# Designing a minibinder for Archaeoglobus fulgidus riboflavin kinase

Target, riboflavin kinase: MVRDIKTFKFFEVLLIYEMLEVLKALAMMNATRKVVKISSKELAEHIGQSLQTAARKLKELEDEGLIDRTLTKDGQFVVITEKGKQLLYKEYMDYKKIFDDEGTIKIKGEVFSGVGEGRYYVSLEGYRKQFREKLGFDPYPGTLNLRIPKEEMYFRRRLDEERGILIEGFSTEDRTFGEVKAFKCRINGIEGAIVIPKRTHYPAEILEVISPVKLRDKLGLKDGDFVEVEVIL

Starting binder, 70 residues: NFENMTAEEMLAMLAKLMEKYFSVQQQYRELAGQNSKEAREKKKKLSAEEQSYYAQMRELYNLLKEMMKQ

Predicted structure:
């Protein structure tokens, strides 16, 4: 009786696995990049299953919104939707986590110019003392601001689940400043830390990086450039 | 008719159908690339069985899922 609850979960896993298998096959045929002509026979041969099974699985992917498909007299045309790409990207991120260096992850972000608030907060002695003590460097007064693309958001959200390094909040006579979660990191071998305030006004895709050096100048970065941040968990 | 079964009976049937589903899929793969009349006829039968098992598994899953919402 109780053992059979696992059967229900196993069937759910089966469904997900079958959808991912076919979605991956379509992606290997370039359906993430462009609309591709794919017959059910070609797909059946690729996945080692019957024509009827391949046709069924394509219909299910379409019904789940993972692909868009157009049936014509000249053939079947398929493209993977944004929803389908996100499912594949989650699998890719899981494998990156498994195979990346122990205790690290890599996140890509696009450099952009903020409004200068980072300089003020990084310079506050209540934070700066803790950066020296807990991160091991005295930060350049400013942040490198990164916009994390949708396909990298799985790793960005991973930081919300990780403990990180706690930078405690503090009060001055004038106001209270909240706690910050930090992660030591490297960008092109240069040391730094991601700082995530608990009460941030920025959307989740925005990350701020502090460093003992001005990262923009040291690395010659301009708005729109992409960088890879190696995060130490 | 699955609607008259208890949840326990449905789960037992789902497990049995999954075993059959995997078995016919494996038998089909073992015949892949074989083109004899006998192989083609068996592949056709295995595919039909697979679709039937899958349809039954989906029906049982949907019924069980509805019961668990309550």
């Amino acid at each position: 009786m109780v053992r059979d609850i696992k059967t229900f979960k196993f069937f759910e896993v089966l469904l997900i696995y079958e959808m991912l298998e076919v979605l991956k096959a379509l992606a290997m045929m370039n359906a993430t990049r462009k609309v591709v002509k794919i017959s059910s026979k070609e797909l059946a041969e690729h996945i080692g299953q019957s024509l009827q099974t391949a046709a069924r699985k394509l219909k299910e992917l379409e019904d789940e919104g993972l692909i868009d498909r157009t049936l014509t007299k000249d053939g079947q045309f398929v493209v993977i939707t944004e929803k389908g790409k996100q499912l594949l990207y989650k699998e890719y991120m899981d494998y990156k986590k498994i195979f990346d260096d122990e205790g690290t992850i890599k996140i890509k972000g696009e450099v952009f110019s903020g409004v200068g608030e980072g300089r003020y907060y990084v310079s506050l002695e209540g934070y700066r003392k803790q950066f020296r003590e807990k991160l091991g460097f005295d930060p350049y007064p400013g942040t490198l601001n990164l916009r994390i693309p949708k396909e990298e958001m799985y790793f960005r959200r991973r930081l919300d689940e990780e403990r990180g390094i706690l930078i405690e909040g503090f009060s001055t006579e004038d106001r209270t400043f909240g706690e910050v979660k930090a992660f030591k990191c490297r960008i092109n071998g240069i040391e730094g830390a991601i700082v995530i305030p608990k009460r941030t006004h920025y959307p989740a895709e925005i990350l701020e990086v502090i460093s003992p050096v001005k990262l923009r100048d040291k690395l010659g970065l301009k708005d729109g450039d992409f960088v890879e941040v190696e995060v130490i968990l | 008719n699955f609607e008259n079964m208890t949840a326990e009976e449905m789960l037992a049937m789902l497990a049995k159908l999954m075993e059959k589903y995997f078995s016919v899929q494996q038998q089909y793969r073992e015949l892949a690339g074989q083109n004899s009349k006998e192989a083609r006829e068996k592949k056709k039968k295995l595919s039909a069985e697979e679709q039937s098992y899958y349809a039954q598994m989906r029906e049982l899953y949907n019924l069980l899922k509805e019961m668990m919402k309550q």

Two binder helices lie across a mostly helical site. On the target, F8, F10, F11, L14 and L15 form a hydrophobic patch, bordered by acidic E12 and E18. A more polar region comprises the G48–S50 loop and a helix bearing Q52, T53, R56, K57 and E60.

All structures and outcomes here come from computational prediction, not measurement. Each variant makes replacements in the baseline, the best binder so far, and is compared with it.

## Variant 1: Y21I + K65E

What happens with isoleucine replacing a helix 1 tyrosine and a charge reversal on helix 2?

Result: Predicted binding is greatly reduced. Binder Y21 rests against target L14 and E18 and hydrogen-bonds to E18 and R56, whereas isoleucine, lacking a hydroxyl, only grazes E18. Binder E65 loses lysine's contact with target F8. The pose also shifts, so the damage may extend beyond either position.

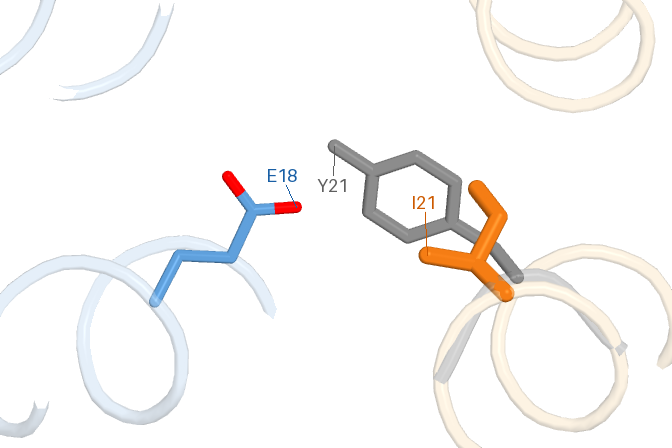
Y21I near target E18, with the old binder laid onto the new pose, the old side chain gray, the new orange and the target residue blue. Dashes in these pictures mark polar contacts in a single prediction; the text goes by what most predictions agree on, which may be fewer bonds.

## Variant 2: Y21N + Q51D

How does a short polar side chain on each helix fare?

Result: The variant comes out far behind in the prediction. Binder N21 keeps none of tyrosine's contacts. Binder D51 trades hydrogen bonds to target T53 and R56 for one to Q52 and a salt bridge with R56, apparently too little to offset the losses.

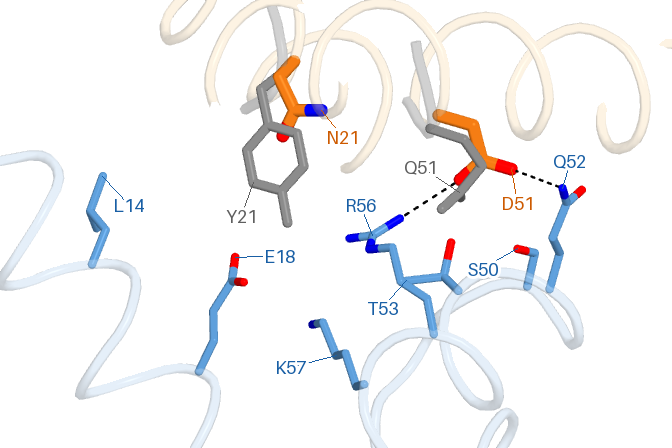
Y21N + Q51D among target L14, E18, Q52, T53 and R56.

## Variant 3: Y28N + R29N

What do two neighboring asparagines do on helix 1?

Result: They are predicted to impair binding severely. Binder Y28 lies against target Q49 and S50, while N28 merely brushes S50. Binder position 29 has only glancing contacts before and after, which suggests that removing the broad ring from the target loop is the larger cost.

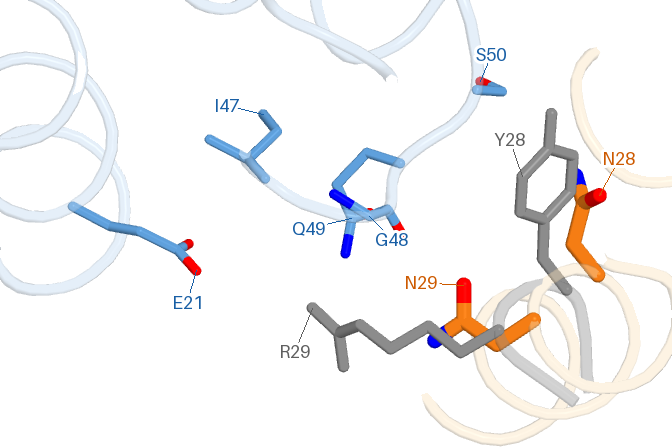
Y28N + R29N beside target E21, I47, G48, Q49 and S50.

## Variant 4: Y21E + Q51Y

What if helix 1 trades a tyrosine for glutamate while helix 2 acquires a tyrosine?

Result: Predicted binding is sharply reduced. The binder cannot be placed reliably, so its new contacts are unknown. Glutamate at binder position 21 might repel target E18, tyrosine's former partner, but this remains conjecture.

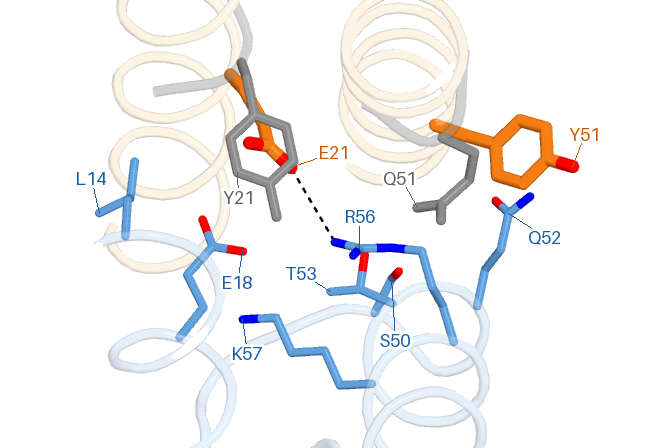
Y21E + Q51Y with target L14, E18, Q52, T53 and R56.

## Variant 5: L11E + M18I

How does helix 1 respond to an acid and a branched hydrophobic residue?

Result: Predicted binding is slightly improved, and this becomes the baseline. Binder L11 touches target D4 and F8; E11 instead meets target I5 and hydrogen-bonds to the backbone of T7 and F8. Binder I18 retains methionine's packing against target F10 and F11. Either the backbone bonds or the less flexible isoleucine could supply the gain.

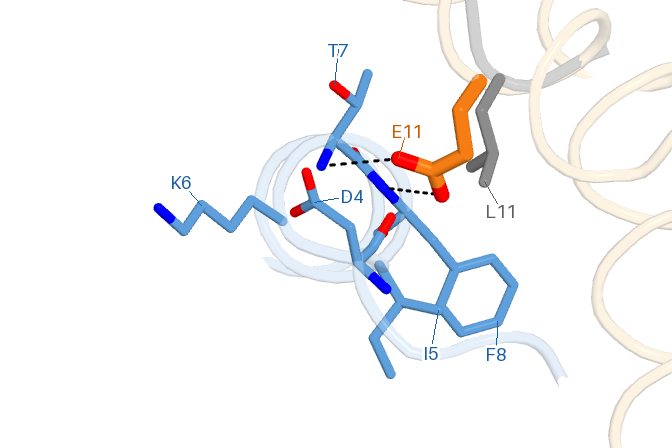
L11E beside target D4, I5, K6, T7 and F8.

## Variant 6: Q25K + M67Y

What follows from lysine on helix 1 and tyrosine near the end of helix 2?

Result: Predicted binding is essentially unchanged, and the baseline stays. Where glutamine makes only light contact, binder K25 forms a salt bridge with target E18 and a hydrogen bond to Q49. Binder Y67 newly reaches target R3. Repulsion between the lysine and nearby target K57 may offset these additions.

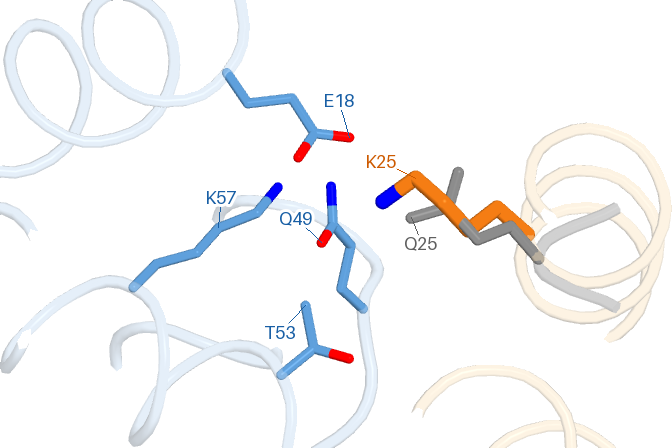
Q25K among target E18, Q49, T53 and K57.

## Variant 7: I18M + S47D

What if methionine returns to helix 1 and aspartate replaces a helix 2 serine?

Result: The prediction is about level, so neither replacement is kept. Both side chains at binder position 18 cover target F10 and F11. Binder D47 preserves serine's hydrogen bonds to target S50 and Q52 and adds some packing. Each replacement seems to do much the same job as its predecessor.

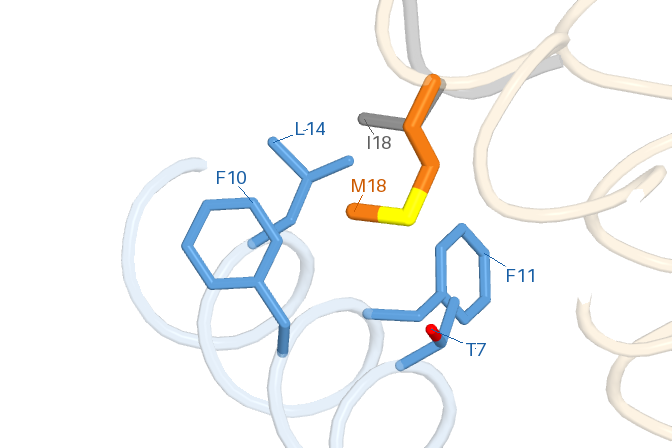
I18M beside target T7, F10, F11 and L14.

## Variant 8: Y28V + Y54E

How do valine on helix 1 and glutamate on helix 2 compare with tyrosines?

Result: The pair falls far behind in the prediction. Binder V28 still touches target Q49 and S50. Binder Y54 lies against target L15, R56 and E60 and hydrogen-bonds to E60. Its replacement forms salt bridges with target R56 and K57 but sits near acidic E18 and E60. Lost aromatic surface and charge repulsion plausibly outweigh those bridges.

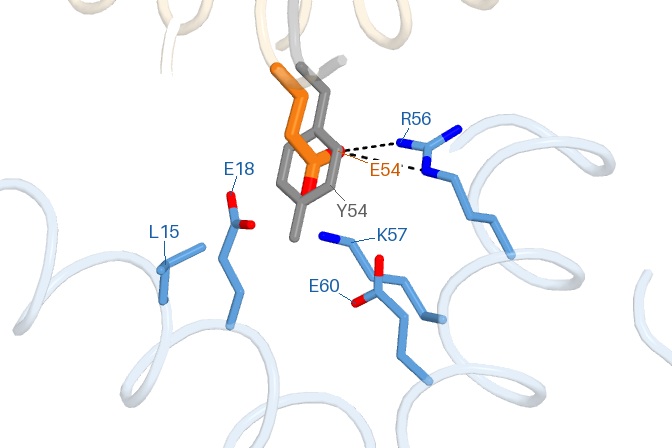
Y54E among target L15, E18, R56, K57 and E60.

## Variant 9: E11L + Q51N

What comes of restoring leucine on helix 1 and shortening an amide on helix 2?

Result: Predicted binding is reduced. Binder L11 touches target D4 and T7 but cannot make glutamate's bonds to the backbone. Binder N51 keeps glutamine's partners, yet nearby binder S47 loses its bond to target Q52, and binder E50 its packing against target T53. The shorter amide may subtly unsettle this region.

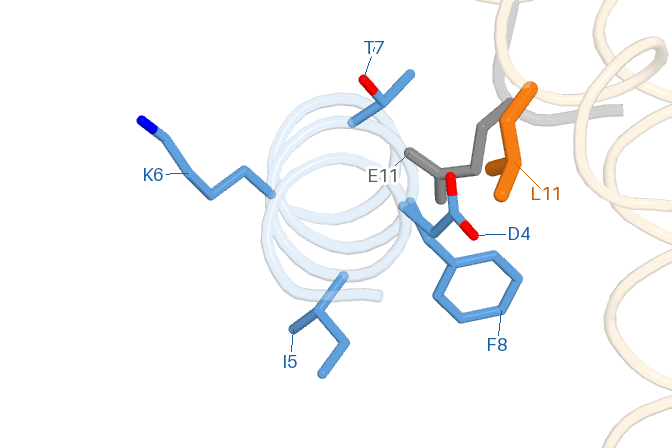
E11L beside target D4, I5, K6, T7 and F8.

## Variant 10: Y61L + M68N

What is the effect of two smaller side chains late in helix 2?

Result: The pair is predicted to impair binding. Binder L61 still meets target F8, F11 and E12 but lacks tyrosine's hydrogen bond to E12. Binder N68 remains against target F8, offering a polar amide in place of a hydrophobic chain. Either difference could account for the decline.

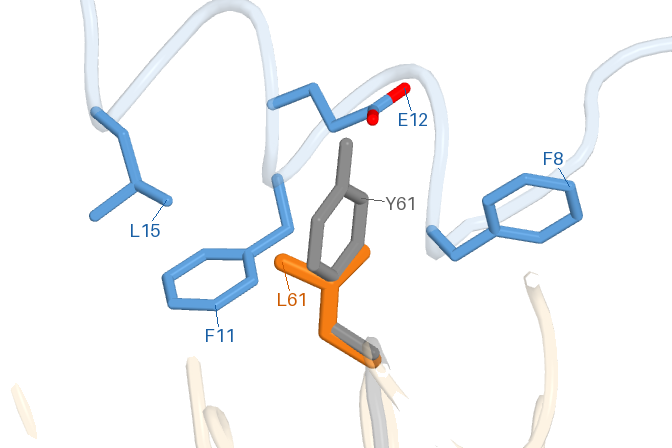
Y61L with target F8, F11, E12 and L15.

## Variant 11: S47Y + Q51E

How do a ring and an acid fare one turn apart on helix 2?

Result: This variant comes out behind in the prediction. Binder Y47 leans on target S50 and Q52 without serine's hydrogen bonds. Binder E51 keeps a bond to target T53 and forms a salt bridge with R56, which apparently does not make up for the disturbed polar contacts.

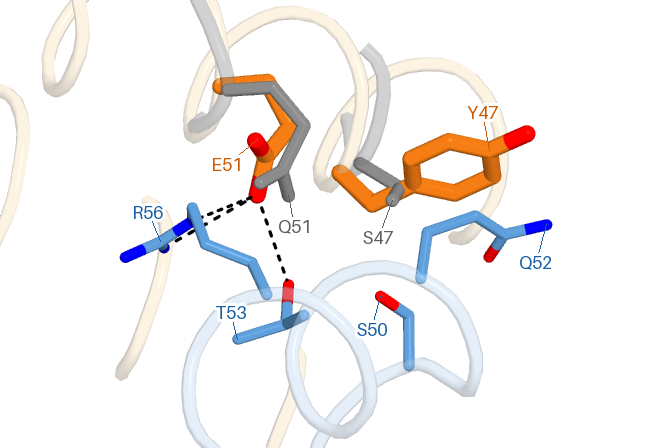
S47Y + Q51E beside target S50, Q52, T53 and R56.

## Variant 12: E11L + Q25T

What if the return to leucine is paired with threonine on the same helix?

Result: The variant edges slightly ahead in the prediction and becomes the baseline. Binder L11 exchanges glutamate's backbone bonds for packing against target D4 and F8. Binder T25 only skims target Q49, but binder R29 now meets target G48 and hydrogen-bonds to the I47 backbone. That closer fit to the loop may explain why the outcome differs from variant 9, which also contains E11L.

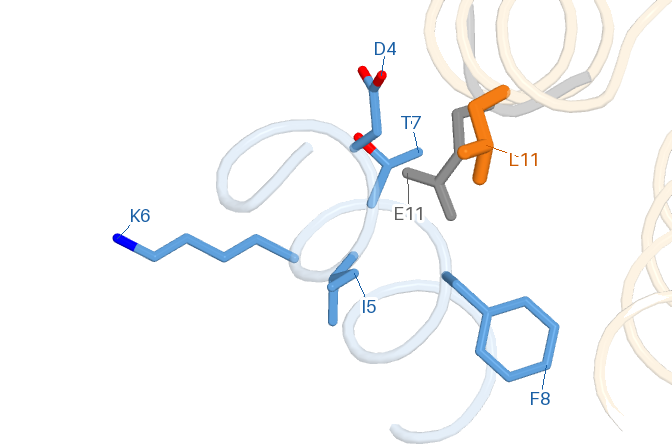
E11L with target D4, I5, K6, T7 and F8.

## Variant 13: L11E + Y61K

What happens with glutamate back on helix 1 and lysine replacing a helix 2 tyrosine?

Result: Predicted binding is reduced. Binder E11 hydrogen-bonds to target T7 and the backbone of K6 and T7. Binder K61 lies along target F8, F11, E12 and L15, but loses tyrosine's bond to E12 and forms no salt bridge in its place. As L11E is tolerated in variant 5, Y61K is the likelier cause.

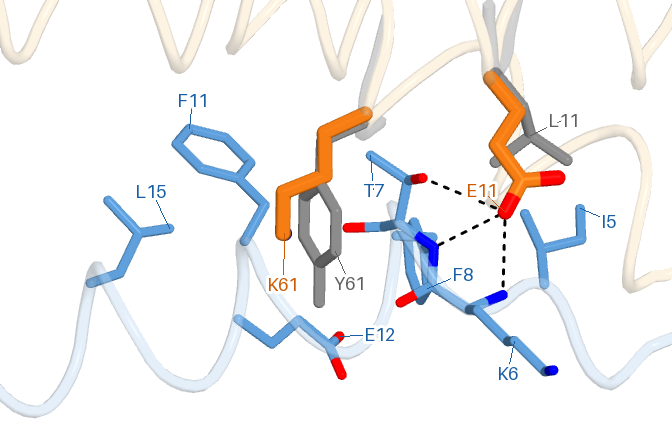
L11E + Y61K among target K6, T7, F8, F11, E12 and L15.

## Variant 14: T25S + K65I

How do serine on helix 1 and isoleucine on helix 2 affect the design?

Result: They are predicted to impair binding. Binder S25 gains a hydrogen bond to target Q49, and binder I65 touches target F8 as lysine does. The cost may be indirect: binder Y21, Y28 and R29 lose contacts with target L14, G48 and I47, respectively.

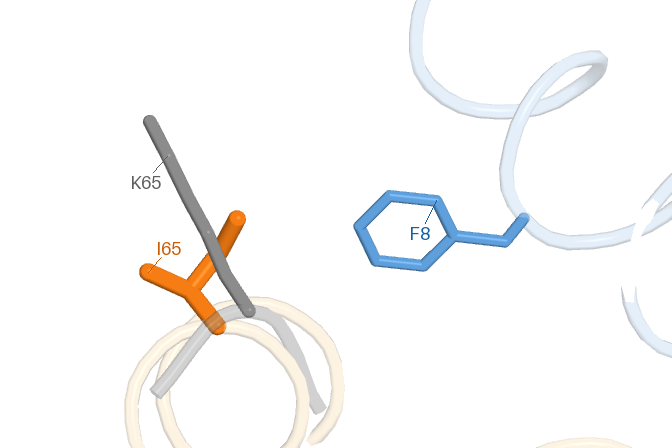
K65I beside target F8.

## Variant 15: Y28L + M57S

What follows from leucine on helix 1 and serine in the middle of helix 2?

Result: Predicted binding is greatly reduced. In the baseline, binder Y28 covers the target's G48–S50 loop and binder M57 rests on target F11. Shrinking both may weaken two separate supports, but the variant yields no trustworthy arrangement in which to check this.

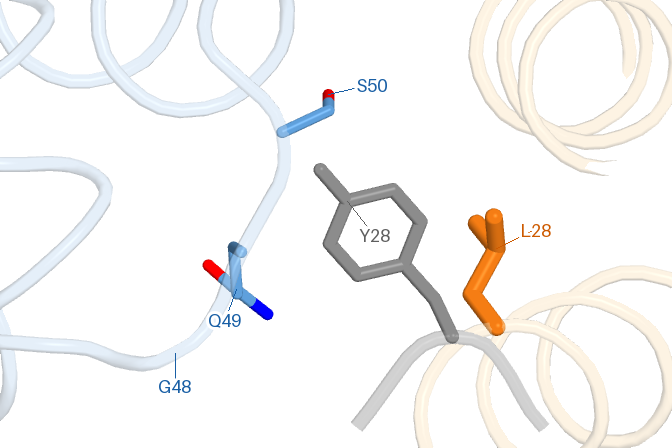
Y28L with target G48, Q49 and S50.

## Variant 16: F22L + R58M

What if leucine replaces a helix 1 ring and methionine replaces a helix 2 arginine?

Result: Predicted binding is improved, and both replacements enter the baseline. Binder L22 keeps phenylalanine's contact with target L14 but not with F10. Binder M58 meets target F11 and L15, just as arginine does. An uncharged chain probably suits these hydrophobic partners better, although its effect cannot be separated from F22L.

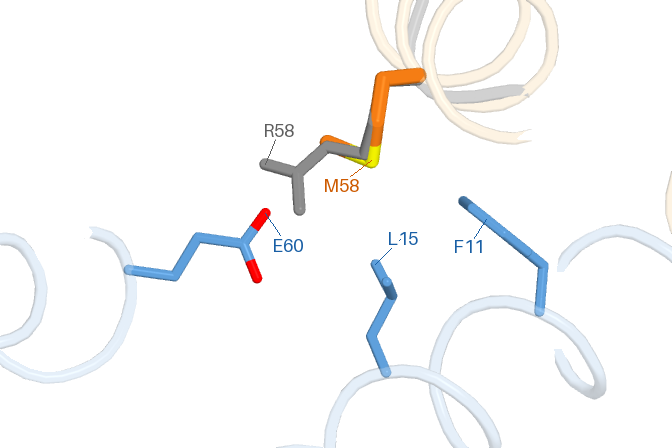
R58M beside target F11, L15 and E60.

## Variant 17: L22W + Y61W

What does a tryptophan on each helix do?

Result: The design falls behind in the prediction. Binder W22 loses leucine's hold on target L14 and finds no lasting partner. Binder W61 extends tyrosine's packing to target L15 but gives up the hydrogen bond to E12. Extra bulk seems a poor substitute for those contacts.

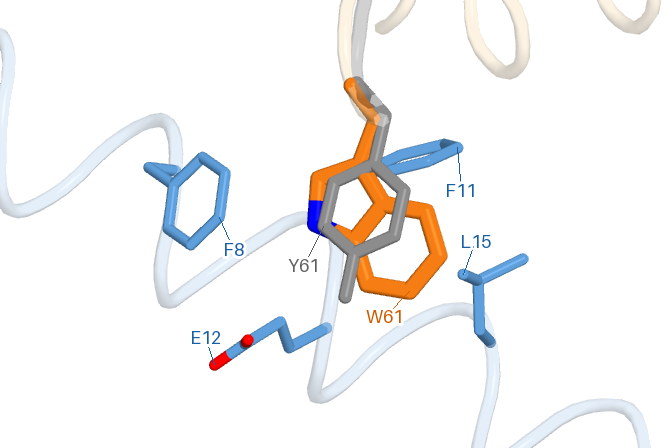
Y61W among target F8, F11, E12 and L15.

## Variant 18: Q51W + M68W

How do two tryptophans on helix 2 fare?

Result: Predicted binding is about unchanged, and the baseline stays. Binder W51 rests against target Q52, giving up glutamine's hydrogen bonds to T53 and R56. Binder W68 keeps target F8 and adds I5, while binder S47 and Y54 gain bonds to target Q52 and R56, respectively. Gains and losses may cancel.

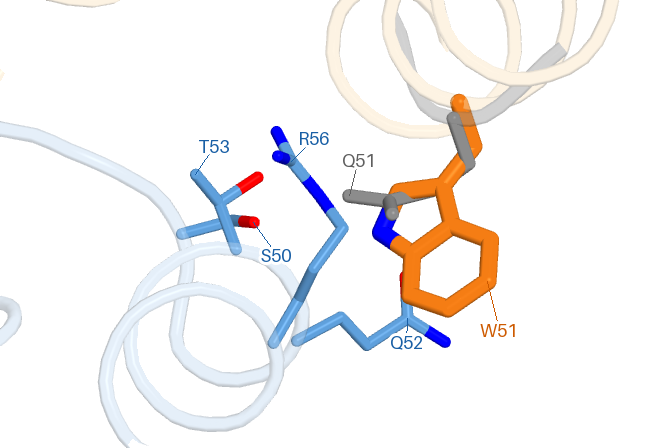
Q51W beside target S50, Q52, T53 and R56.

## Variant 19: E50L + Y61F

What happens when two helix 2 positions become more hydrophobic?

Result: The pair is predicted to impair binding severely. Binder E50 hydrogen-bonds to target T53 and forms a salt bridge with R56; leucine does neither and only grazes target Q49. Binder F61 preserves the ring's packing but lacks the hydroxyl that bonds to target E12. Both polar losses may contribute.

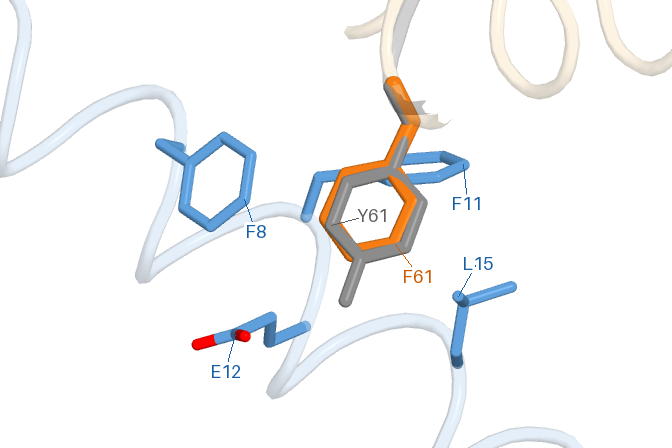
Y61F with target F8, F11, E12 and L15.

## The final design: M18I + F22L + Q25T + R58M

Variant 16 is the best overall, far ahead of the start in the prediction and with a confidently modelled interface. It carries M18I from variant 5 and Q25T from variant 12, which also returns binder position 11 to leucine.

Final binder: NFENMTAEEMLAMLAKLIEKYLSVTQQYRELAGQNSKEAREKKKKLSAEEQSYYAQMMELYNLLKEMMKQ

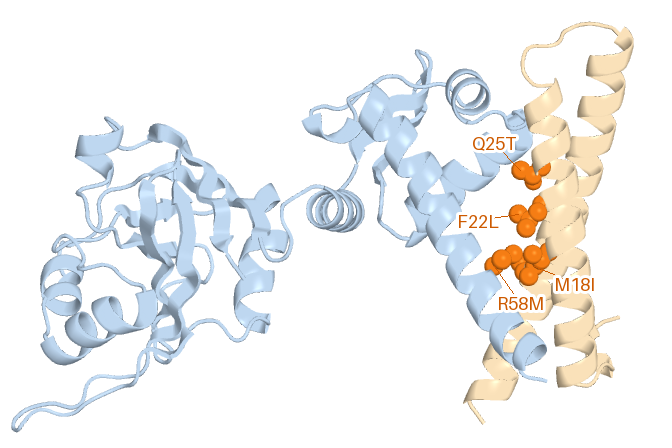
The whole final complex, with the target pale blue, the binder pale orange and side chains that differ from the start as orange spheres.

## What this target wants from a binder

Because replacements come in pairs, preferences at single positions are inferences. The predictions favor tyrosines at binder positions 21, 28, 54 and 61. Y28 covers the target loop, while Y21, Y54 and Y61 combine ring packing with hydrogen bonds to target E18, E60 and E12, respectively. Every variant replacing one of them comes out behind.

Over the target's hydrophobic patch, the predictions favor medium-sized nonpolar side chains, such as binder I18, L22, M57 and M58. In the polar region, they favor a small hydrogen-bonding residue at binder position 47 and glutamate at 50, facing target T53 and R56. No variant replacing binder Q51 or K65 comes out ahead, while positions 11, 18 and 25 allow some choice.

The predictions argue against removing the tyrosines, trading polar bonds for hydrophobic bulk alone, and adding a charge where its salt bridge also brings it close to a like charge.